Researcher: The target is a DUF11 domain-containing protein from Moraxella.

Target sequence: MNAFVVSKDAAGNETLTPVGMNTPISKGQIVEYQGLFTNHGTNRVRKMVATMDIPKGAELVGNIEPAIAQATMDGGRFVNMPIRVSVNGQAQELPLANYKGLRWTIEELGIGATAVVKYRAKIQ

Starting minibinder sequence: MVRVFQLLDPNGKVKAIAEKFPDGRIGLDFKPPDPNVDELGPSVRMSGDKTTITIELARPPFRVEYDARTNTFIAIYTDPDGTEVRRELRRIQ

Backbone model:
Amino acid sequence: MNAFVVSKDAAGNETLTPVGMNTPISKGQIVEYQGLFTNHGTNRVRKMVATMDIPKGAELVGNIEPAIAQATMDGGRFVNMPIRVSVNGQAQELPLANYKGLRWTIEELGIGATAVVKYRAKIQ
Amino acid sequence: MVRVFQLLDPNGKVKAIAEKFPDGRIGLDFKPPDPNVDELGPSVRMSGDKTTITIELARPPFRVEYDARTNTFIAIYTDPDGTEVRRELRRIQ
Repeated sequence: MNAFVVSKDAAGNETLTPVGMNTPISKGQIVEYQGLFTNHGTNRVRKMVATMDIPKGAELVGNIEPAIAQATMDGGRFVNMPIRVSVNGQAQELPLANYKGLRWTIEELGIGATAVVKYRAKIQ
Repeated sequence: MVRVFQLLDPNGKVKAIAEKFPDGRIGLDFKPPDPNVDELGPSVRMSGDKTTITIELARPPFRVEYDARTNTFIAIYTDPDGTEVRRELRRIQ
């Protein structure tokens, strides 16, 4: 499973607990989602595009890594973050909760290397 | 210990590789299609829920579904005659 429940211990340190049969997801929890992509080829890969959907029933809250990403509000068109929309002729930032997906361009990935992309969402 | 799952095409070439890491995370491995070219990486999309993860590749249209309940990877793709094909990846490690 590529999802982790995020919690804090008594000292304020974050603990990431893998989601599974012993650690189910429930409403109100913050979950970190991770995408892992390994170059199992014989050549260096340049400009890898990785896309992750925000799961149905979850809302993006942040911790987007790498921090430079594109996002979509409708599941189709991706634009550089932050998404801005026009309301009565005035540009406004779209709240993260309305994001439907994230896309990263990873400029270089060596042979045998794994690219990791992450975000956190709140379960509705 | 990383568990490795593989699908071969009819000619014995690797069509897909997926990995399951000891911490339960999964990854889709890829190979560039042309070893003589320093190519741009594949476009991939990951989606899913707490029990099923789908990883889509744009070239050719190709996806791998992982079901955490059965620990299985299924490749779904269109063969040259236009038929959608579903094949389980075989554990090799």

Modeller: All structures and binding effects here are computed predictions, not experimental measurements.

Researcher: The first design changes binder Gly24 to Met, in strand 3. How does it fare?

Modeller: It is strongly disfavored by the calculation. Gly24 makes a backbone hydrogen bond with target Met1, and with methionine in its place the binder cannot be positioned reliably. The site may need glycine's small size or backbone flexibility. The starting design remains the parent sequence.

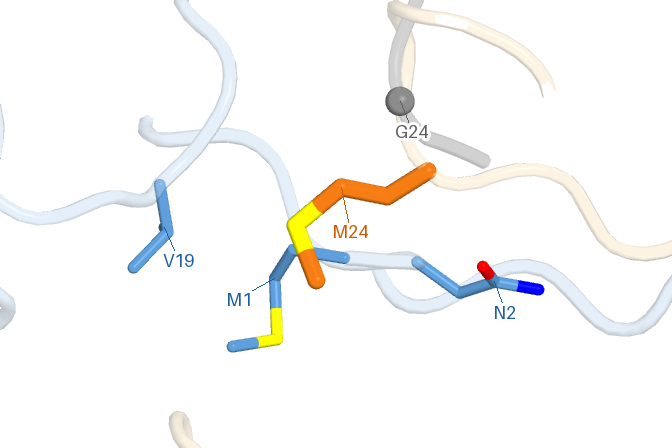
Gly24 to Met overlaid on the parent pose near target Met1, Asn2 and Val19, with the old side chain gray, the new one orange and target residues blue. Throughout, dashed lines are the polar contacts of just the one model drawn; the text follows the consensus of the predictions, so the two can differ.

Researcher: What about Asp29 to Leu, further along that strand?

Modeller: Predicted binding is essentially unchanged. Leucine lies against target Thr38 and His40 just as aspartate does, so the negative charge seems dispensable. New contacts from binder Pro32 to target Asn39 and binder Met46 to target Asn2 bring no net benefit, and Asp29 stays.

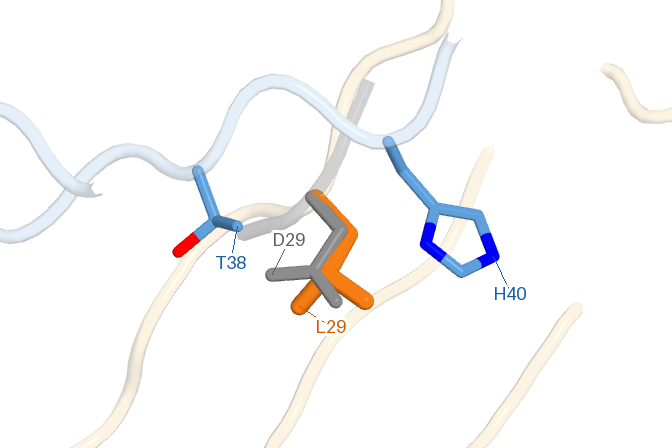
Asp29 to Leu, beside target Thr38 and His40.

Researcher: And Arg25 to Thr, also in strand 3?

Modeller: That design underperforms in silico. Arginine rests against target Phe4 and Leu36 and hydrogen-bonds to Gln34, whereas threonine only grazes Asn2. The binder shifts, and its Ile17, Phe21 and Ile26 lose contacts too. Threonine probably lacks the reach to replace arginine.

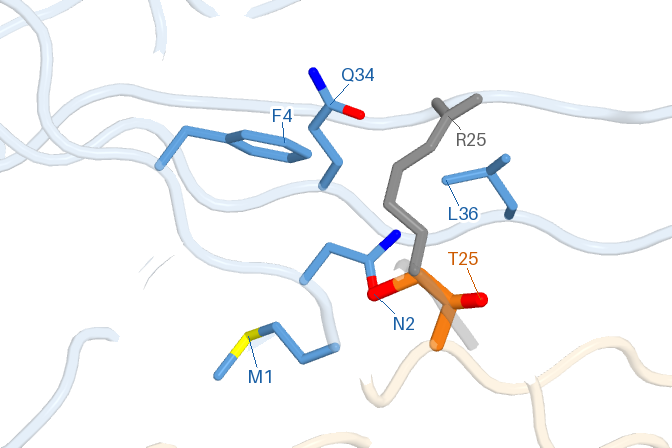
Arg25 to Thr, with target Met1, Asn2, Phe4, Gln34 and Leu36.

Researcher: In strand 4, what does Ser43 to Leu do?

Modeller: It is predicted to weaken binding greatly. Serine only brushes target Val49, yet the leucine design has no dependable placement on the target. So faint a contact does not explain a loss this large.

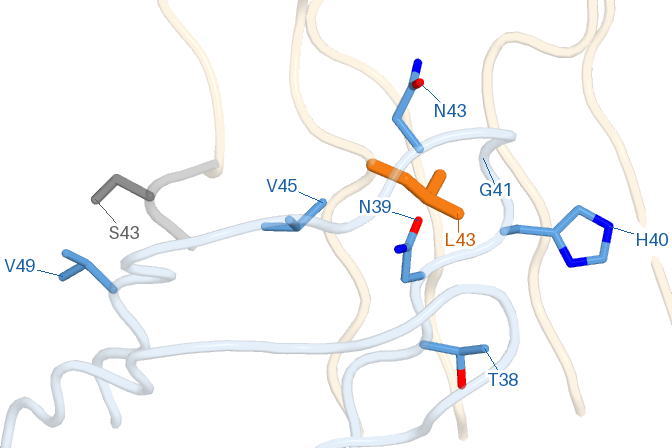
Ser43 to Leu overlaid on the parent pose, with target residues including His40, Val45 and Val49.

Researcher: How about its neighbour, Pro42 to Tyr?

Modeller: This far outperforms the parent sequence in silico and replaces it. Proline merely skims target Val45, Met48 and Val49. Tyrosine settles against target Phe37 and Val45 and forms a backbone hydrogen bond with Val49. Proline lacks the amide hydrogen used in strand pairing, so the gain plausibly combines better pairing with an aromatic ring on a hydrophobic patch.

The binder also shifts. Its Asp23 gains a backbone hydrogen bond to target Asn2, and its Arg25 trades target Phe4 for Thr38 and Thr114. Binder Ile17 and Phe21 leave target His40 and Leu36, respectively.

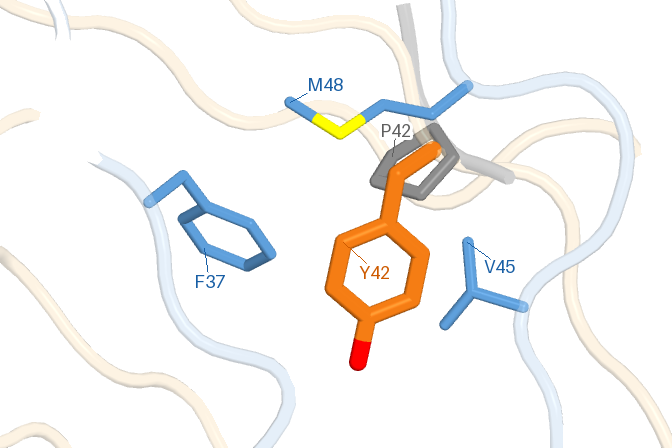
Pro42 to Tyr, with target Phe37, Val45 and Met48.

Researcher: On that new parent sequence, what happens with Gly24 to Leu plus Tyr42 to Leu?

Modeller: The pair is far inferior by the score, and no trustworthy complex emerges. In the parent sequence, Gly24 lightly touches target Asn2 and Leu36, while Tyr42 covers target Phe37 and Val45. Added bulk at 24 or loss of the ring at 42 could be responsible, but this design cannot separate them.

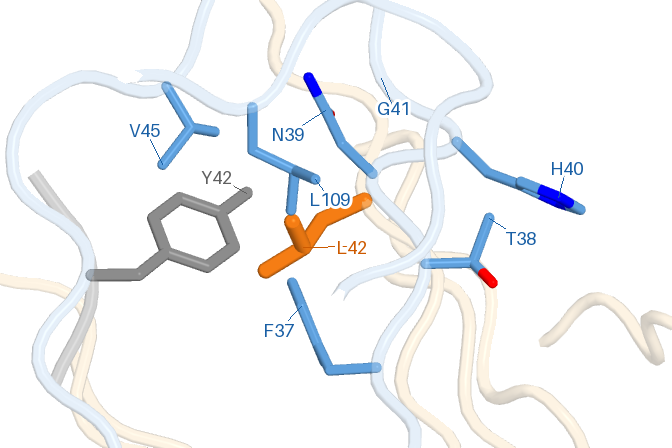
Tyr42 to Leu overlaid on the parent pose, with target residues including Phe37, Val45 and Leu109.

Researcher: What if Arg25 goes to Leu?

Modeller: That is predicted to diminish binding sharply. Arginine now stretches across target Leu36, Thr38 and Thr114, and with leucine the binder's position becomes uncertain. Taken with the threonine result, this suggests that arginine's length or charged tip matters, and that a shorter, branched side chain is a poor substitute.

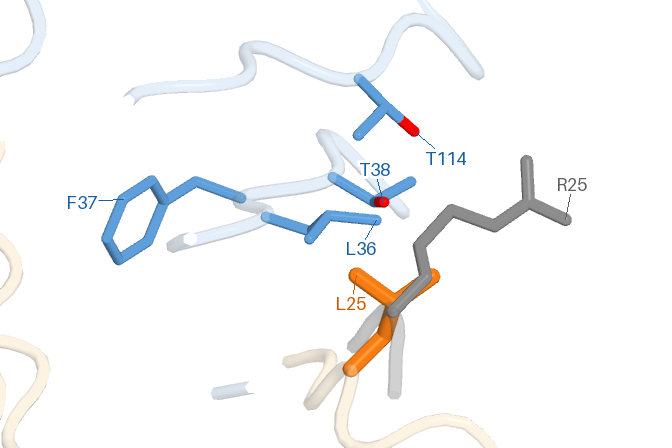
Arg25 to Leu, near target Leu36, Phe37, Thr38 and Thr114.

Researcher: Next along strand 3 is Ile26 to Val. How does it compare?

Modeller: It underperforms badly in silico. The Ile26 backbone pairs with target Leu36 and Thr38, but valine makes a backbone hydrogen bond to target Asn2 instead. The binder moves, its Glu19 loses target His40, and its Ile17 and Phe21 resume their starting contacts. Isoleucine's extra carbon may help hold the strand in the favored alignment.

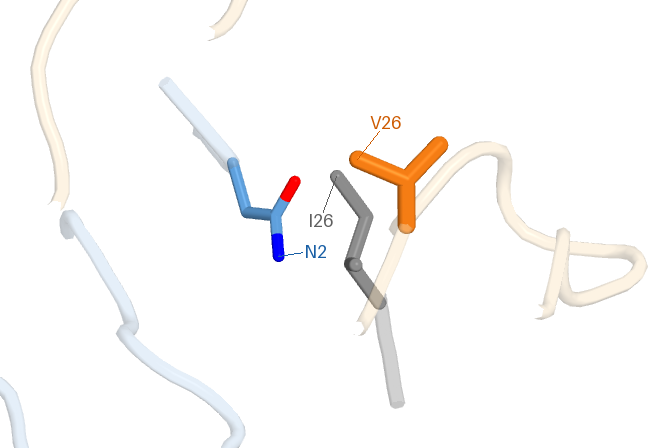
Ile26 to Val near target Asn2, with the parent binder overlaid on the new pose.

Researcher: And Leu28 to Gln, in the same strand?

Modeller: The calculation disfavors it heavily. Both residues contact target Phe37 and pair through the backbone with Thr38 and His40, so the cost may come from putting a polar amide against a hydrophobic ring. Elsewhere, binder Arg25, Val37 and Glu39 lose their respective contacts with target Thr38, Asn43 and Arg46.

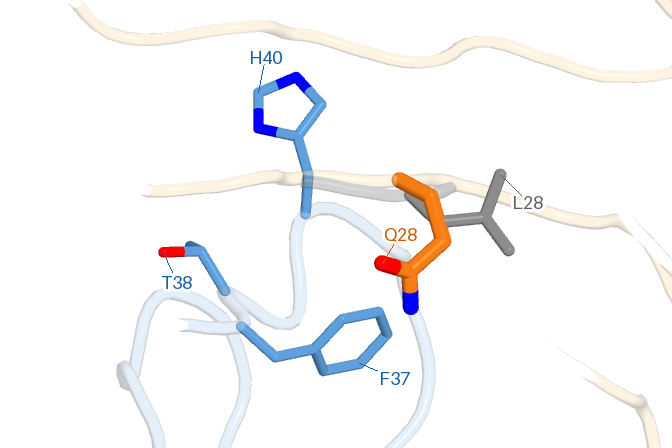
Leu28 to Gln, with target Phe37, Thr38 and His40.

Researcher: What does Ser43 to Trp give?

Modeller: It is about level by the score, so serine stays. Tryptophan makes fuller contact with target Val49, while binder Arg25 loses target Thr38. Since so large a residue fits, bulk alone is unlikely to explain the earlier leucine result, although that design still has Pro42 next door.

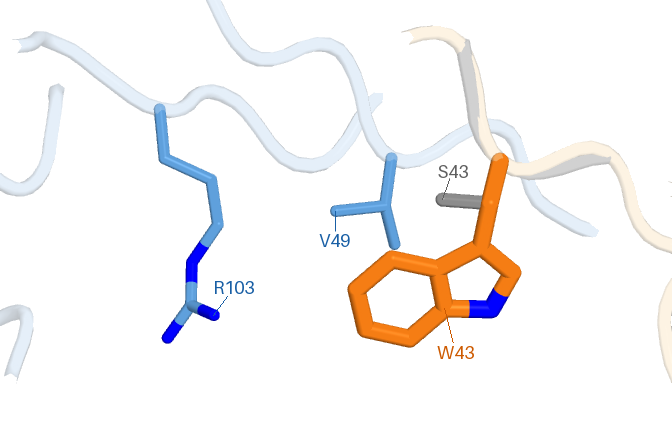
Ser43 to Trp, beside target Val49 and Arg103.

Researcher: Suppose Asp23 to Leu, in a loop, is combined with Arg45 to Tyr, in strand 4.

Modeller: Together they are predicted to weaken binding severely, leaving no reliable bound arrangement. In the parent sequence, Asp23 has a backbone hydrogen bond to target Asn2, and Arg45 lies along target Thr51 and forms a salt bridge with Asp53. Tyrosine cannot supply that charge pairing, but either mutation could account for the loss.

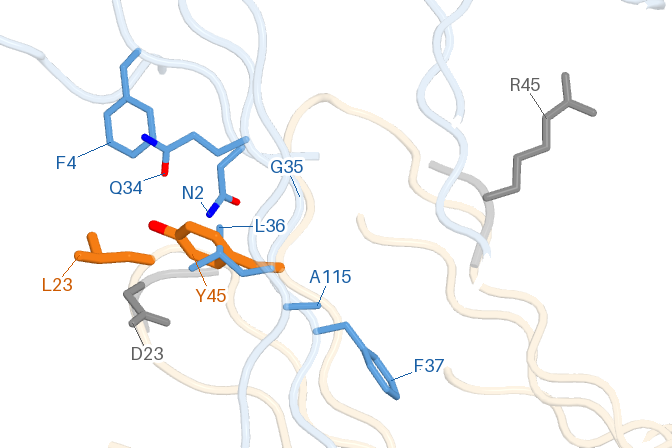
Arg45 to Tyr and Asp23 to Leu overlaid on the parent pose, with target residues including Asn2, Phe4 and Leu36.

Researcher: How does Phe21 to Leu, in strand 2, turn out?

Modeller: By the score it is much inferior. Phe21 leans on target His40, and the leucine design cannot be placed with any certainty. A flat aromatic ring probably suits the histidine better than a branched aliphatic group, though it may also support the binder's own fold.

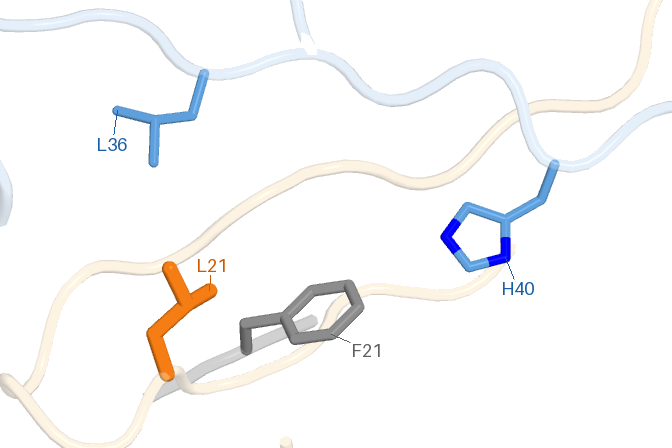
Phe21 to Leu, with target Leu36 and His40.

Researcher: What about Val37 to Ala, in the binder loop before strand 4?

Modeller: It is disfavored by the calculation. Val37 makes a backbone hydrogen bond to target Asn43, whereas alanine keeps no lasting contact, and binder Arg25 loses target Thr38. Alanine has the same backbone groups, so valine's side chain may act indirectly by shaping the loop.

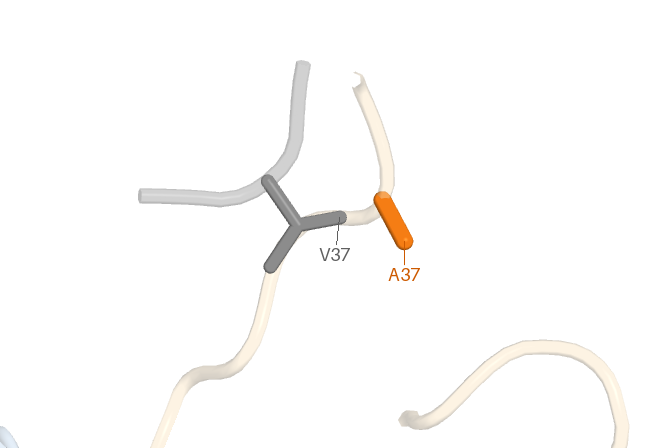
Val37 to Ala, with no target residue near enough to be drawn.

Researcher: Now take Glu19 to Pro in strand 2 with Ile53 to Glu in strand 5.

Modeller: This design underperforms in silico by a wide margin, and its binding mode is unresolved. Glu19 touches and hydrogen-bonds to target His40, while binder Ile53 sits against target Phe37. Proline could disrupt the strand, and glutamate would bring a charge to a hydrophobic contact. Neither effect is isolated here.

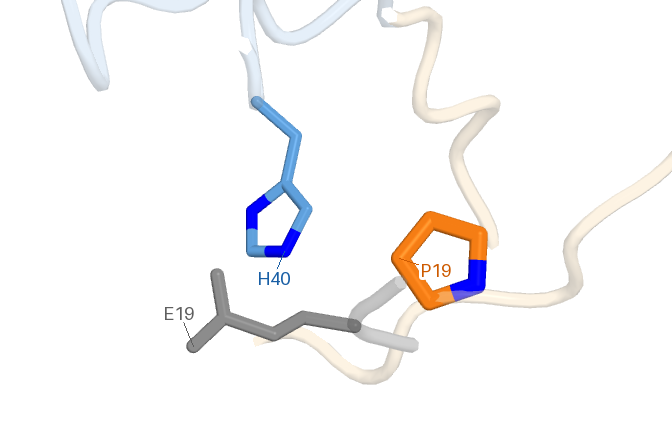
Glu19 to Pro, near target His40.

Researcher: What comes of binder Gly41 to Glu, in strand 4?

Modeller: It is predicted to boost binding greatly, and this design becomes the parent sequence. Glycine hardly reaches target Arg46, but glutamate lies against Arg46 and Lys47 and forms a salt bridge with the arginine. Matching this basic patch with an acid is the likely benefit. Binder Tyr42 also gains target Met48, and the backbone bond to target Asn2 passes from binder Asp23 to Gly24.

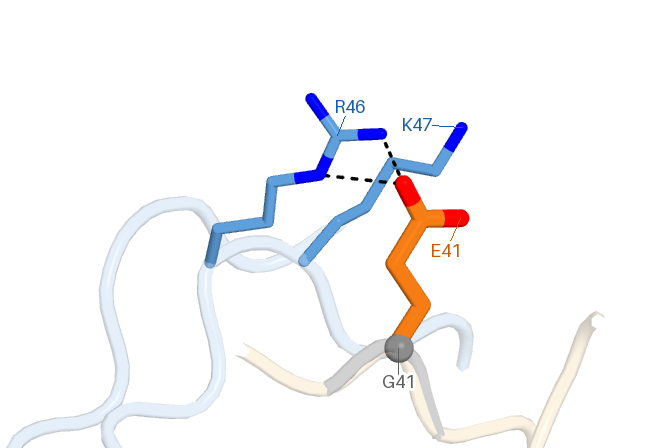
Gly41 to Glu, with target Arg46 and Lys47.

Researcher: With Glu41 and Tyr42 in place, how does Leu28 to Phe do?

Modeller: The calculation has no real preference, so leucine is retained. Both keep backbone bonds with target Thr38, His40 and Gly41. The ring adds contact with target Phe37, Thr38, Asn39, Val45 and Met48, while binder Glu39 loses target Arg46. Set beside glutamine, this suggests that being hydrophobic matters more here than covering extra surface.

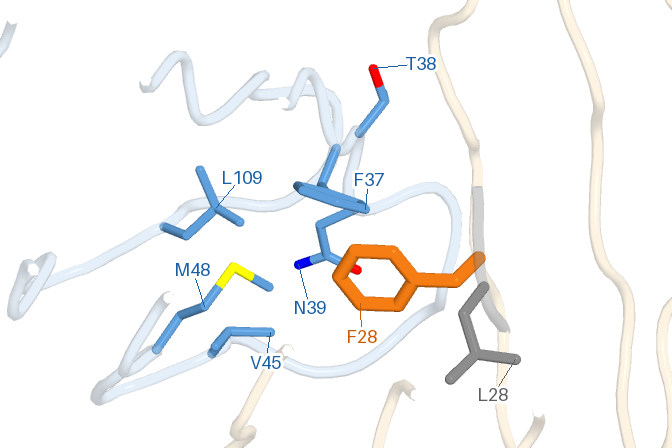
Leu28 to Phe, among target Phe37, Thr38, Asn39, Val45, Met48 and Leu109.

Researcher: And Leu40 to Tyr, in strand 4?

Modeller: That mutation is predicted to diminish binding substantially. Backbone pairing with target Arg44 and Arg46 survives, but leucine's contact with target Asn43 disappears, as does the bond from binder Gly24 to target Asn2. The larger, stiffer ring may fit poorly, though the contacts only partly explain the drop.

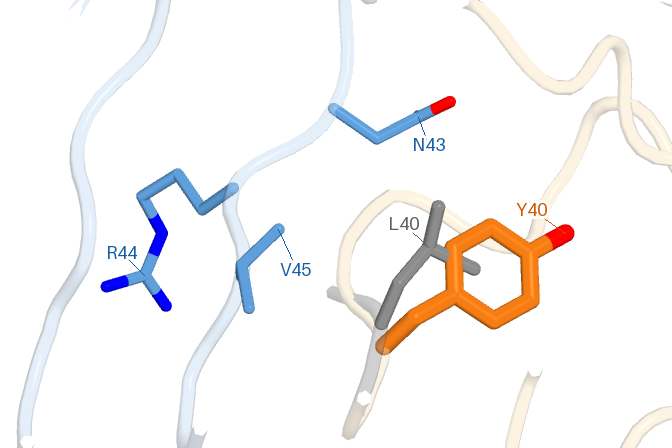
Leu40 to Tyr, beside target Asn43, Arg44 and Val45.

Researcher: What about Glu19 to Thr together with Leu57 to Asn, in a binder loop?

Modeller: The pair is superior by the score, and both are carried forward. Threonine preserves glutamate's contact and hydrogen bond with target His40. Asn57 just brushes target Arg46, where leucine has no persistent target contact, and binder Glu41 loses target Lys47. Threonine suits strands and asparagine suits loops, which may help, but the contacts give no clear reason and neither mutation can take the credit alone.

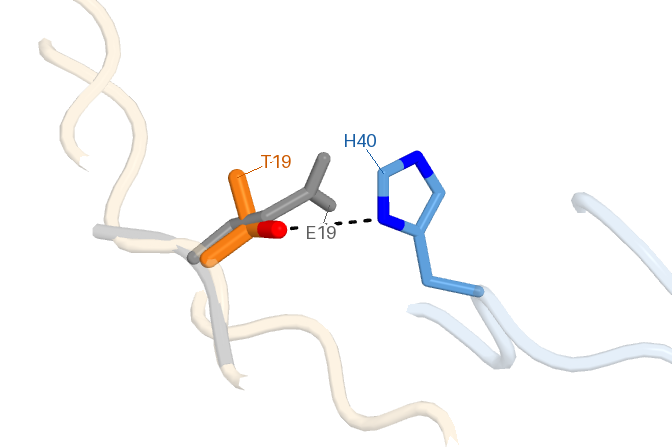
Glu19 to Thr, next to target His40.

Researcher: Which design is best overall?

Modeller: That last one, which the calculation strongly favors over the start. It carries Glu19 to Thr, Gly41 to Glu, Pro42 to Tyr and Leu57 to Asn.

Final sequence: MVRVFQLLDPNGKVKAIATKFPDGRIGLDFKPPDPNVDELEYSVRMSGDKTTITIENARPPFRVEYDARTNTFIAIYTDPDGTEVRRELRRIQ

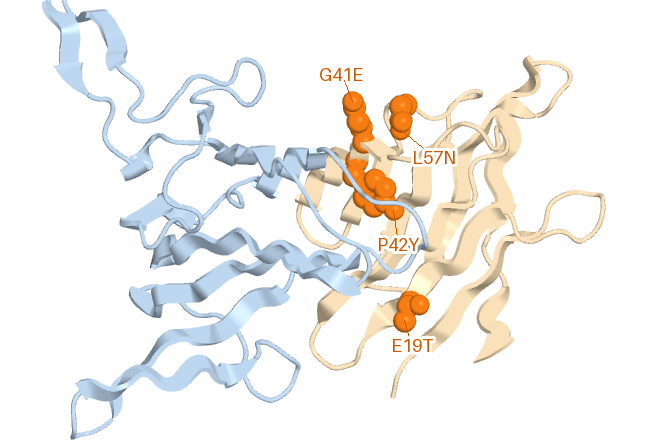
The final complex, with the target pale blue, the binder pale orange and side chains that differ from the start as orange spheres.

Researcher: So what does this target want from a binder?

Modeller: The predictions favor backbone pairing along binder strands 3 and 4. Binder Ile26 and Leu28 pair with the target stretch from Leu36 to Gly41, while binder Leu40, Tyr42, Val44 and Met46 follow the stretch from Arg44 to Asp53. Binder Tyr42, Val44 and Met46 also cover the hydrophobic surface around target Phe37, Val45 and Met48.

Around that core, they favor an acid at binder position 41 facing target Arg46, and the best design keeps binder Arg45 opposite target Asp53. Target His40 is met by an aromatic ring at binder position 21 and a hydrogen-bonding side chain at 19. Elsewhere on the binder, the preference is for glycine at 24, arginine at 25, isoleucine at 26, leucine or phenylalanine at 28, valine at 37 and leucine at 40.

They disfavor proline at 42, bulk at 24, shorter side chains at 25 or 26, a polar amide at 28 and tyrosine at 40. Extra contact alone, as with the rings at 28 and 43, is not predicted to strengthen binding.